# Substitutions in a nanobody against 3-dehydroquinate dehydratase

Target, 3-dehydroquinate dehydratase: MARVFVLNGVNLGALGTRRPEVYGTLTLGDIERRLRERFPKVGFEFRQTDYEGEMVGFVHEARESDGIVINPGAWTHYSYALHDALEAVEGVPKVEVHLSNVHAREPWRRHSVISPAVEAVVAGMGPYGYEVAVGYVLGRSEARRGDPPEVNP

Starting nanobody, numbered sequentially along the chain: QVQLQESGGGLVQAGGSLRLSCTTSGFTSSIAVVSWFRQAPGEEREFVGAILLSSGRTFYADSVKGRFTISRDNAKNTFYLQMNSLKTEDTAVYYCAAHDPFSGEDMGKYYWGQGTQVTVSS

Structure prediction before any mutation:
Amino acid sequence: MARVFVLNGVNLGALGTRRPEVYGTLTLGDIERRLRERFPKVGFEFRQTDYEGEMVGFVHEARESDGIVINPGAWTHYSYALHDALEAVEGVPKVEVHLSNVHAREPWRRHSVISPAVEAVVAGMGPYGYEVAVGYVLGRSEARRGDPPEVNP
Amino acid sequence: QVQLQESGGGLVQAGGSLRLSCTTSGFTSSIAVVSWFRQAPGEEREFVGAILLSSGRTFYADSVKGRFTISRDNAKNTFYLQMNSLKTEDTAVYYCAAHDPFSGEDMGKYYWGQGTQVTVSS
Repeated sequence: MARVFVLNGVNLGALGTRRPEVYGTLTLGDIERRLRERFPKVGFEFRQTDYEGEMVGFVHEARESDGIVINPGAWTHYSYALHDALEAVEGVPKVEVHLSNVHAREPWRRHSVISPAVEAVVAGMGPYGYEVAVGYVLGRSEARRGDPPEVNP
Repeated sequence: QVQLQESGGGLVQAGGSLRLSCTTSGFTSSIAVVSWFRQAPGEEREFVGAILLSSGRTFYADSVKGRFTISRDNAKNTFYLQMNSLKTEDTAVYYCAAHDPFSGEDMGKYYWGQGTQVTVSS
């Protein structure tokens, strides 16, 4: 059974109550429910924290997993601690997710110190972006397990 | 109230140096980063560099790496941008900004200074 960490950073615990004109009423619980329904055979580890050091700990815990899907929130702009933690986890597919399209916003919102430490970025798809990211990391893990030893697809 | 004010801009010849100051007040413990941005006429505002308040670690855009240095004077609540080996393409209005990742805005809140003009002549 694949084990996937879904990590949500600073302020994302308030999703569904803050700025509904921008984010709607979707909660992290709604995202979790959608992921469990779509991927019923995946062992999900859903984690949210507003504490940078705790998030670093979750990333290190995920080194034994089959994939990391992370929405860093505002840490996207400045957390080299999180960047270094993600970079240190080798052999695990990592995808950065944003609910909004940060590239259609003010130019200073596009700066990311996280993106160099992951292999893919999904932005602007709302909660569906989490489903795309999970599907991606599962495909990477399934290709490795389903192929002859030491063959990358 | 979080306030930032830049100073030290001016006219300088290419190859020269200039030091900008960003005097701050009203910072809360939730302010995590002080950054410098710049905007040339007709261009979008672009990232120059930043300093993390917790550690003092700095990082820079590739276009200025090795030429610009950010520093902090805690006693004066002032941040500096030392600009060396200036090029005509460094001509811009320079802004300092403070980032509060815990504020209720989309991906945190930025507080901006009013900017200081730097002009590099050839």

All structures and binding outcomes described here were computed, not measured.

## 1. F102N/D106R

Variant F102N/D106R behaved in the model as a compromised binder, so the starting design remained the parent sequence. In the parent's CDR3, F102 packed against target V10 and D50, while D106 hydrogen-bonded to target Y23 and paired with target R105. Charge repulsion from R105 was a plausible cause, but the variant had no reliable pose and had also lost an aromatic ring.

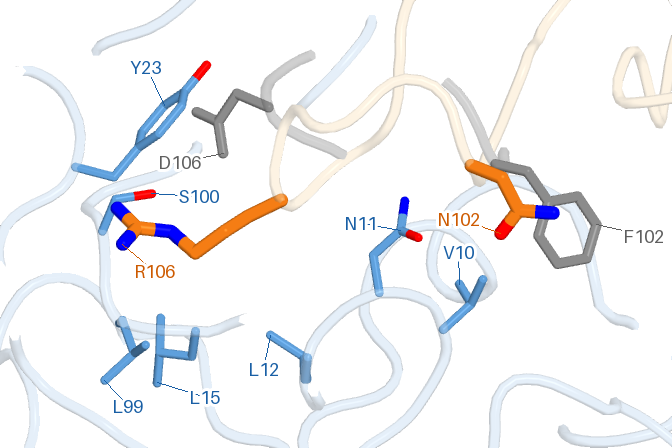
D106R and F102N near target V10, N11 and Y23, with old side chains gray, new ones orange and target residues blue. Dashes in these pictures mark polar contacts in a single prediction; the text follows the consensus of the predictions, so the two can differ.

## 2. G104Y/E105Q

What G104Y/E105Q did, basically, was reduce predicted binding. Binder G104 had made a backbone hydrogen bond to target R18, and E105 a salt bridge to target R19. Tyrosine may have crowded the loop, or neutral glutamine weakened the attraction; the pose was too uncertain to tell.

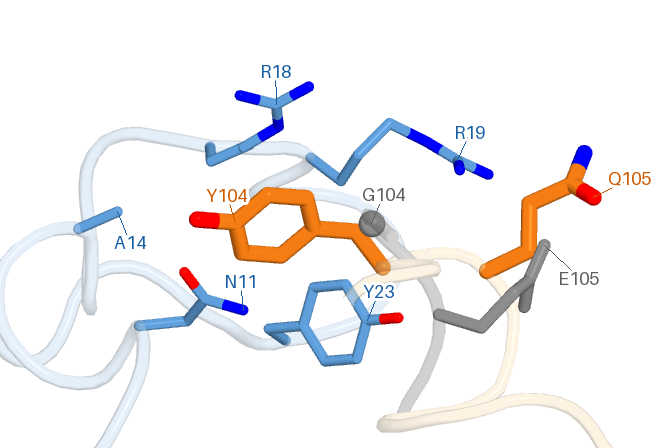
G104Y and E105Q beside target R18, R19 and Y23.

## 3. R57K/F102W

Predicted affinity after R57K/F102W stood below that of the parent sequence. R57, in CDR2, had no consistent partner at this stage, whereas binder F102 lay against target V10 and D50. The larger indole may have fitted poorly there, though neither substitution was tested alone and the binder could not be placed with confidence.

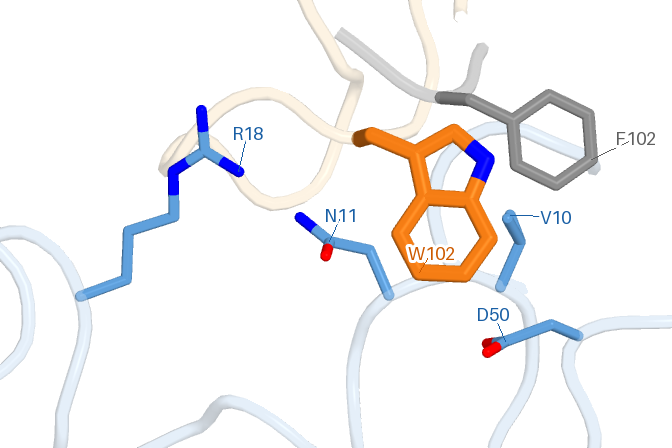
F102W among target V10, N11, R18 and D50.

## 4. G104W/M107T

G104W/M107T versus the parent sequence: weaker, by prediction. Binder M107 had reached target T76, H77, H98 and V102, a span that short, branched threonine seemed unlikely to cover. Tryptophan also put bulk where glycine had approached target R18. No dependable pose emerged to separate these explanations.

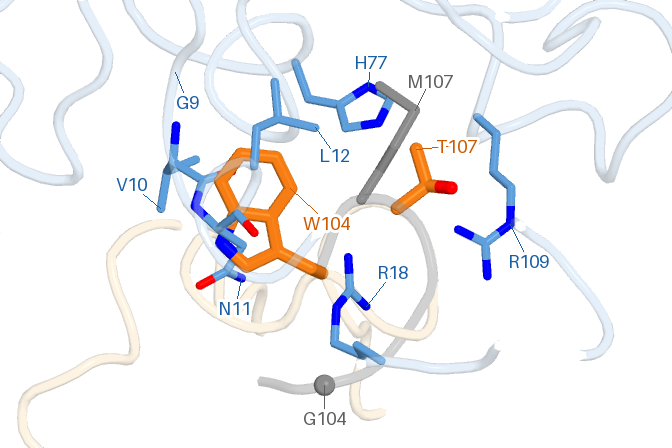
M107T and G104W laid onto the parent's pose, near target N11, R18 and H77.

## 5. E105D

There was reason to expect that E105D made binding stronger, and this variant became the parent sequence. The glutamate had paired with target R19; aspartate, one methylene shorter, instead formed salt bridges with target R105 and R109. Next door, binder D106 gained a backbone-to-backbone hydrogen bond with target A74. The same charge on a shorter arm apparently seated the loop better in this arginine-rich site.

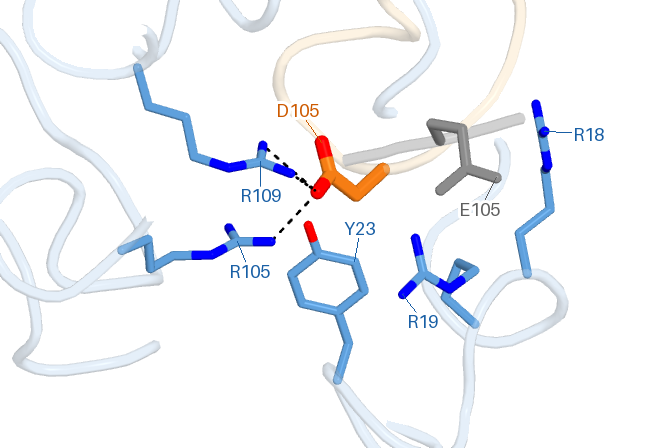
E105D among target R19, Y23, R105 and R109.

## 6. R57L/D106W

Bearing R57L/D106W, the binder was predicted to bind far less strongly. In the new parent, R57 rested on target Y80 and paired with target D84, while binder D106 engaged target Y23, A74 and R105. Two hydrophobic replacements removed the charges behind both salt bridges, which may explain why no convincing pose was found.

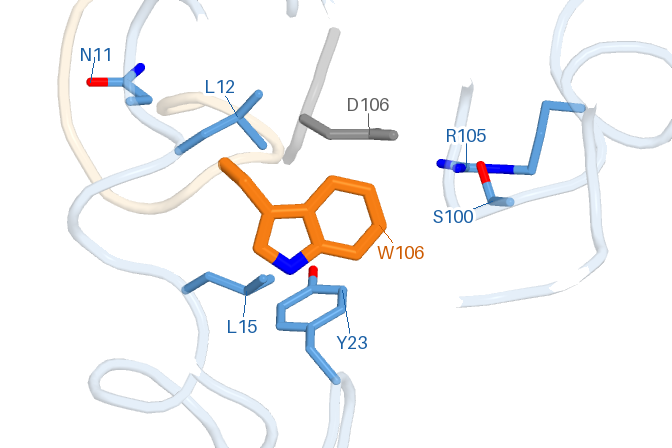
D106W near target Y23, S100 and R105.

## 7. A32I/M107T

Variant A32I/M107T behaved as a severely compromised binder in the model. A32, in CDR1, had touched target Y78, and binder M107 had lain against target T76, H77, H98 and V102. The variant's placement was uncertain. A second loss involving M107T cast suspicion on the threonine without isolating it.

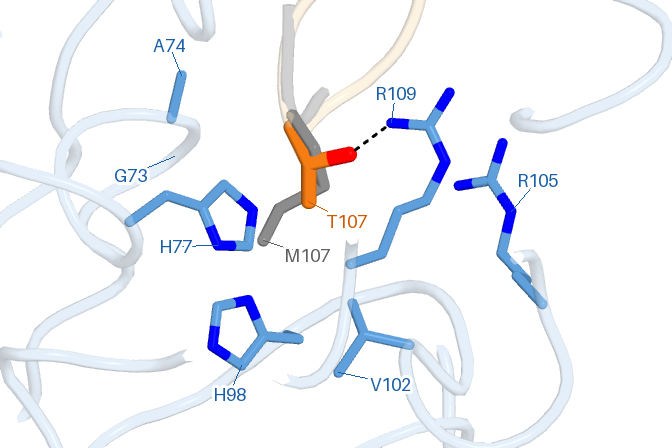
M107T beside target H77, H98 and V102.

## 8. F59H/D106G

What F59H/D106G did was sharply reduce computed binding. F59, in CDR2, had covered target Y78, Y80 and V113, a largely hydrophobic patch that histidine might suit less well. Glycine at binder position 106 removed the carboxylate facing target Y23 and R105 and may have loosened the loop. The new contacts could not be assigned.

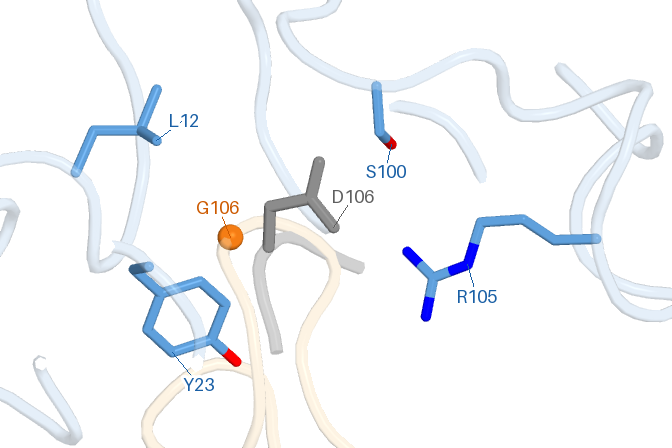
D106G near target L12, Y23 and R105.

## 9. F59Y/G104R

Modelled affinity after F59Y/G104R stood below that of the parent sequence. Binder Y59 kept target Y80 but lost phenylalanine's contacts with Y78 and V113. Where G104 had only grazed target R18 and R19, R104 made a backbone hydrogen bond to R18, and binder S103 and G108 gained backbone bonds to target N11 and R109, respectively. Lost packing, or a positive charge among target arginines, may have outweighed these gains.

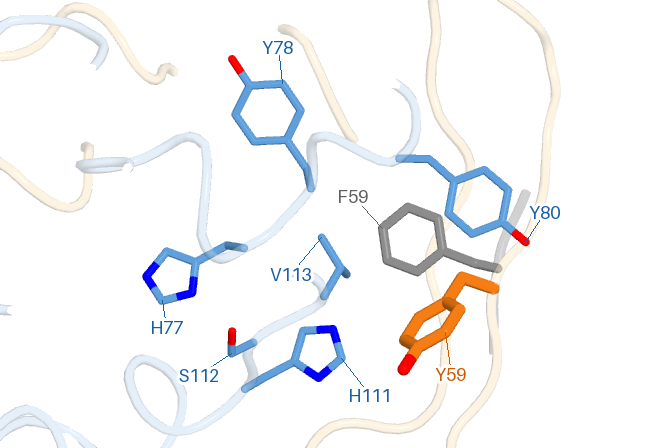
F59Y beside target Y78, Y80 and V113.

## 10. G108L

G108L versus the parent sequence: far weaker, by prediction. The binder's glycine had merely brushed target A74, yet leucine left no reliable pose. So slight a contact did not explain the loss; probably the loop needed glycine's small size or backbone freedom.

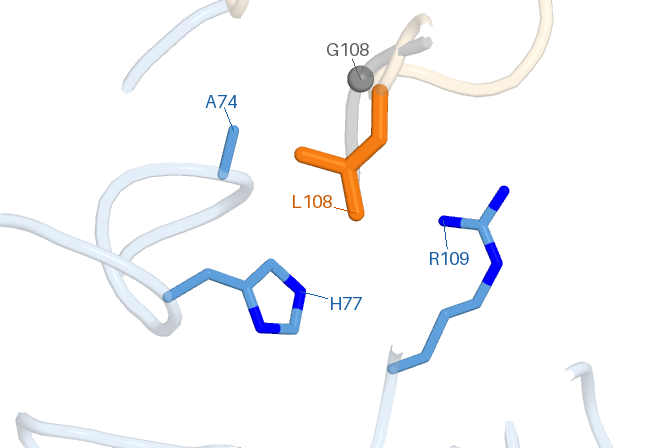
G108L near target A74, H77 and R109.

## 11. V33I/S103D

There was reason to expect that V33I/S103D made binding much weaker. Binder V33 had packed against target Y78, while S103 scarcely reached target N11 and R18. An extra methyl group may have crowded the tyrosine, or the new carboxylate may have been costly to bury, but without a trustworthy pose both remained conjecture.

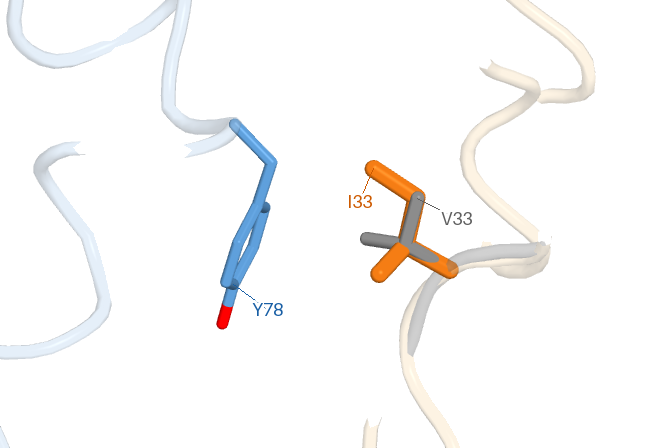
V33I laid onto the parent's pose, beside target Y78.

## 12. A32K/S54R

Bearing A32K/S54R, the binder was predicted to bind more strongly, and both substitutions joined E105D in the parent sequence. Binder K32 lay on target Y78 as alanine had, perhaps offering the ring more aliphatic surface. Position 54 in CDR2 had no stable partner with either side chain, and binder M107 lost contact with target V102. The contacts gave no clear account of the gain.

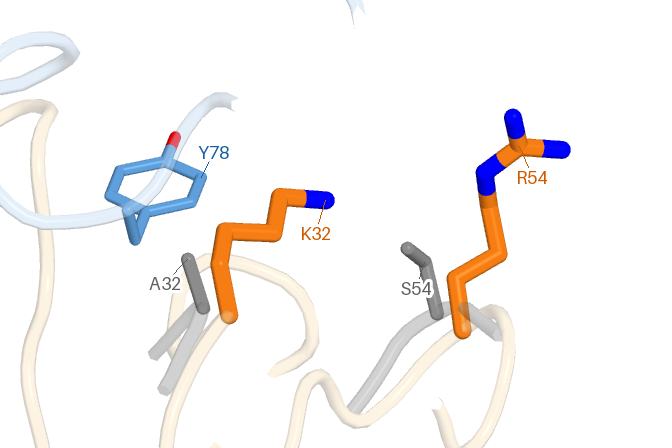
A32K and S54R, shown with target Y78.

## 13. F59R/D105G

Variant F59R/D105G behaved in the model as a badly compromised binder. The parent's F59 contacted target Y78, Y80, H111 and V113, and its D105 paired with target R19, R105 and R109. The variant, which could not be placed reliably, gave up both a ring and an acid while adding a positive charge, presumably a poor trade against this surface.

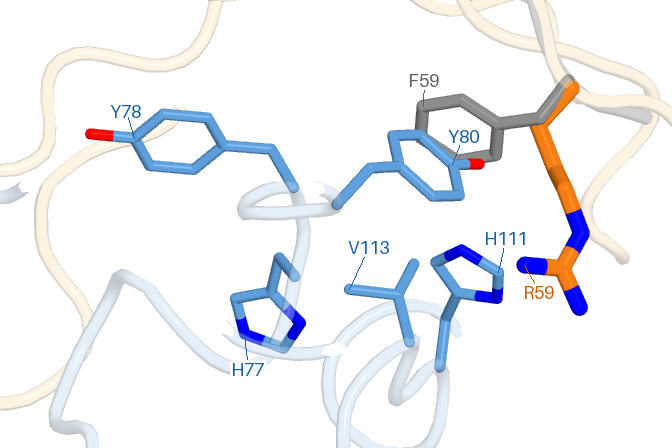
F59R among target Y78, Y80, H111 and V113.

## 14. M107L

What M107L did, basically, was reduce predicted binding. Methionine had packed against target H77 and H98; leucine kept H77 and touched target V102 and R109, but no longer reached H98. Binder Y110 also lost a hydrogen bond to target H77. Hydrophobicity alone seemed insufficient here, with methionine's long, unbranched chain giving the better fit.

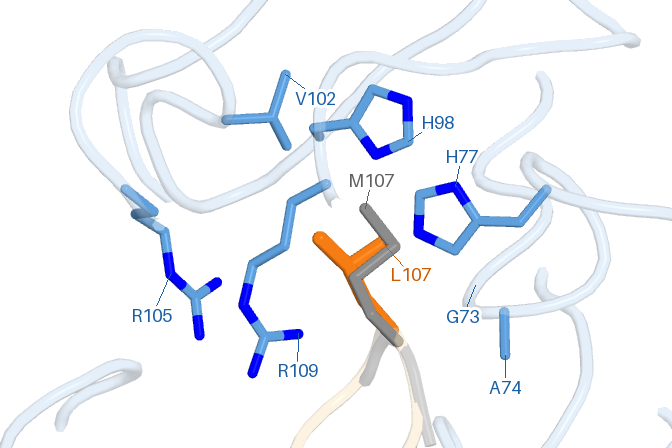
M107L among target H77, H98, V102 and R109.

## 15. H99G/F102Y

Computed affinity after H99G/F102Y stood far below that of the parent sequence. Binder H99 had leaned on target H77 and Y78, while F102 packed against target V10 and made a backbone hydrogen bond to target N11. Glycine may have left a cavity, or the added hydroxyl may have lacked room; the pose was unresolved.

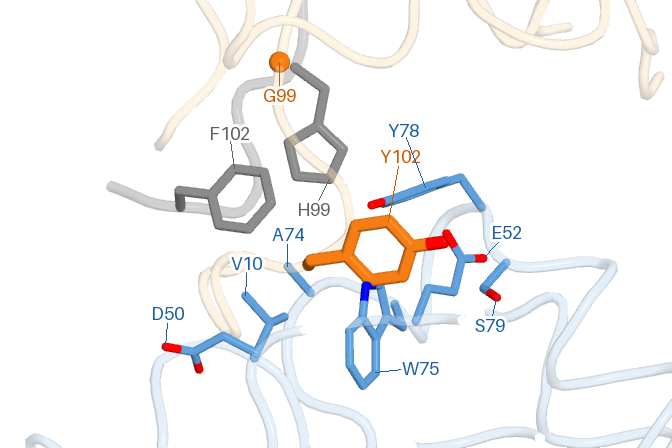
F102Y and H99G laid onto the parent's pose, near target V10, D50 and Y78.

## 16. H99L/S103A

H99L/S103A versus the parent sequence: far stronger, by prediction, and both substitutions were carried forward. Binder L99 retained the packing against target H77 and Y78, and A103, like serine, only skimmed target N11. Binder F102 regained target D50, and binder M107 recovered target V102 and added a backbone hydrogen bond to H77, although binder Y110 lost its hold on that histidine. Nonpolar leucine may have fitted the two rings better and let CDR3 settle, but alanine's share could not be separated.

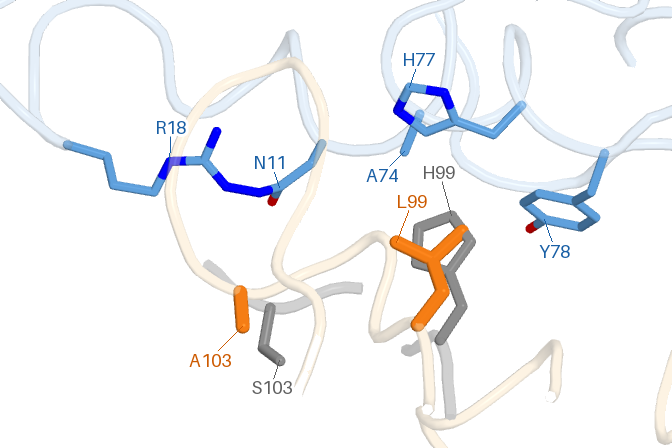
H99L and S103A near target N11, H77 and Y78.

## 17. K32F/D105A

There was reason to expect that K32F/D105A made binding far weaker. Binder F32 still packed against target Y78 and A105 against target Y23, but the salt bridge to target R109 was gone. Elsewhere, binder R57, D106 and M107 lost contacts with target D84, A74 and W108, respectively. Removing the acid seemed the likelier cause, though K32F could have contributed.

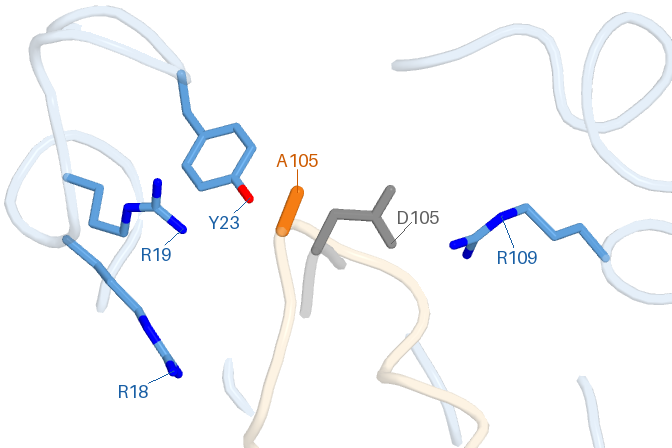
D105A beside target R19, Y23 and R109.

## What the predictions favor

The best design carried A32K/S54R/H99L/S103A/E105D. It had a confidently modelled interface and was predicted to bind far better than the starting nanobody.

Final sequence: QVQLQESGGGLVQAGGSLRLSCTTSGFTSSIKVVSWFRQAPGEEREFVGAILLRSGRTFYADSVKGRFTISRDNAKNTFYLQMNSLKTEDTAVYYCAALDPFAGDDMGKYYWGQGTQVTVSS

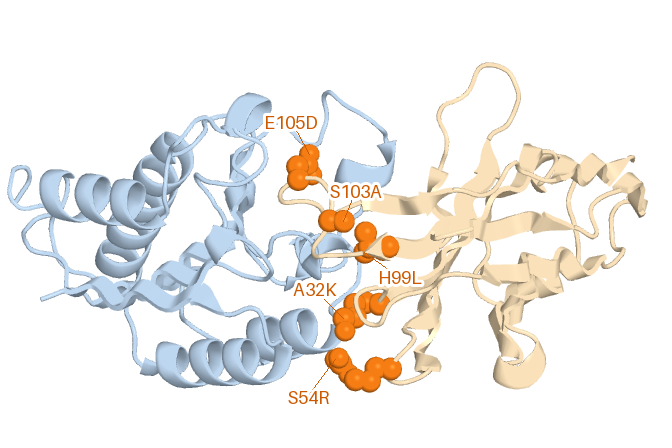
The final complex, with the target pale blue, the binder pale orange and side chains that differ from the start as orange spheres.

The predictions favored a CDR3 combining close nonpolar packing with short acids. That meant leucine at 99 against target H77 and Y78, together with alanine at 103; phenylalanine at 102 against target V10 and D50; and aspartate at 106, its backbone bonded to target A74. Single substitutions gave the clearest support to aspartate over glutamate at 105, near target R109, and to methionine at 107 and glycine at 108 over leucine.

Around that loop, binder K32, V33, L52 and F59 joined P101 in presenting nonpolar surface to target Y78. In the final model, binder R54 and R57 paired with target E52 and D84. Binder F37, Y110 and W112 packed against target W108, binder F47 met target H111, and binder E44 paired with target R110, although these five were never varied.

The changes to avoid, mostly inferred from paired substitutions, were removing the acids at binder positions 105 and 106, enlarging the glycines at 104 and 108, and replacing F59, F102 or M107, even with close chemical relatives.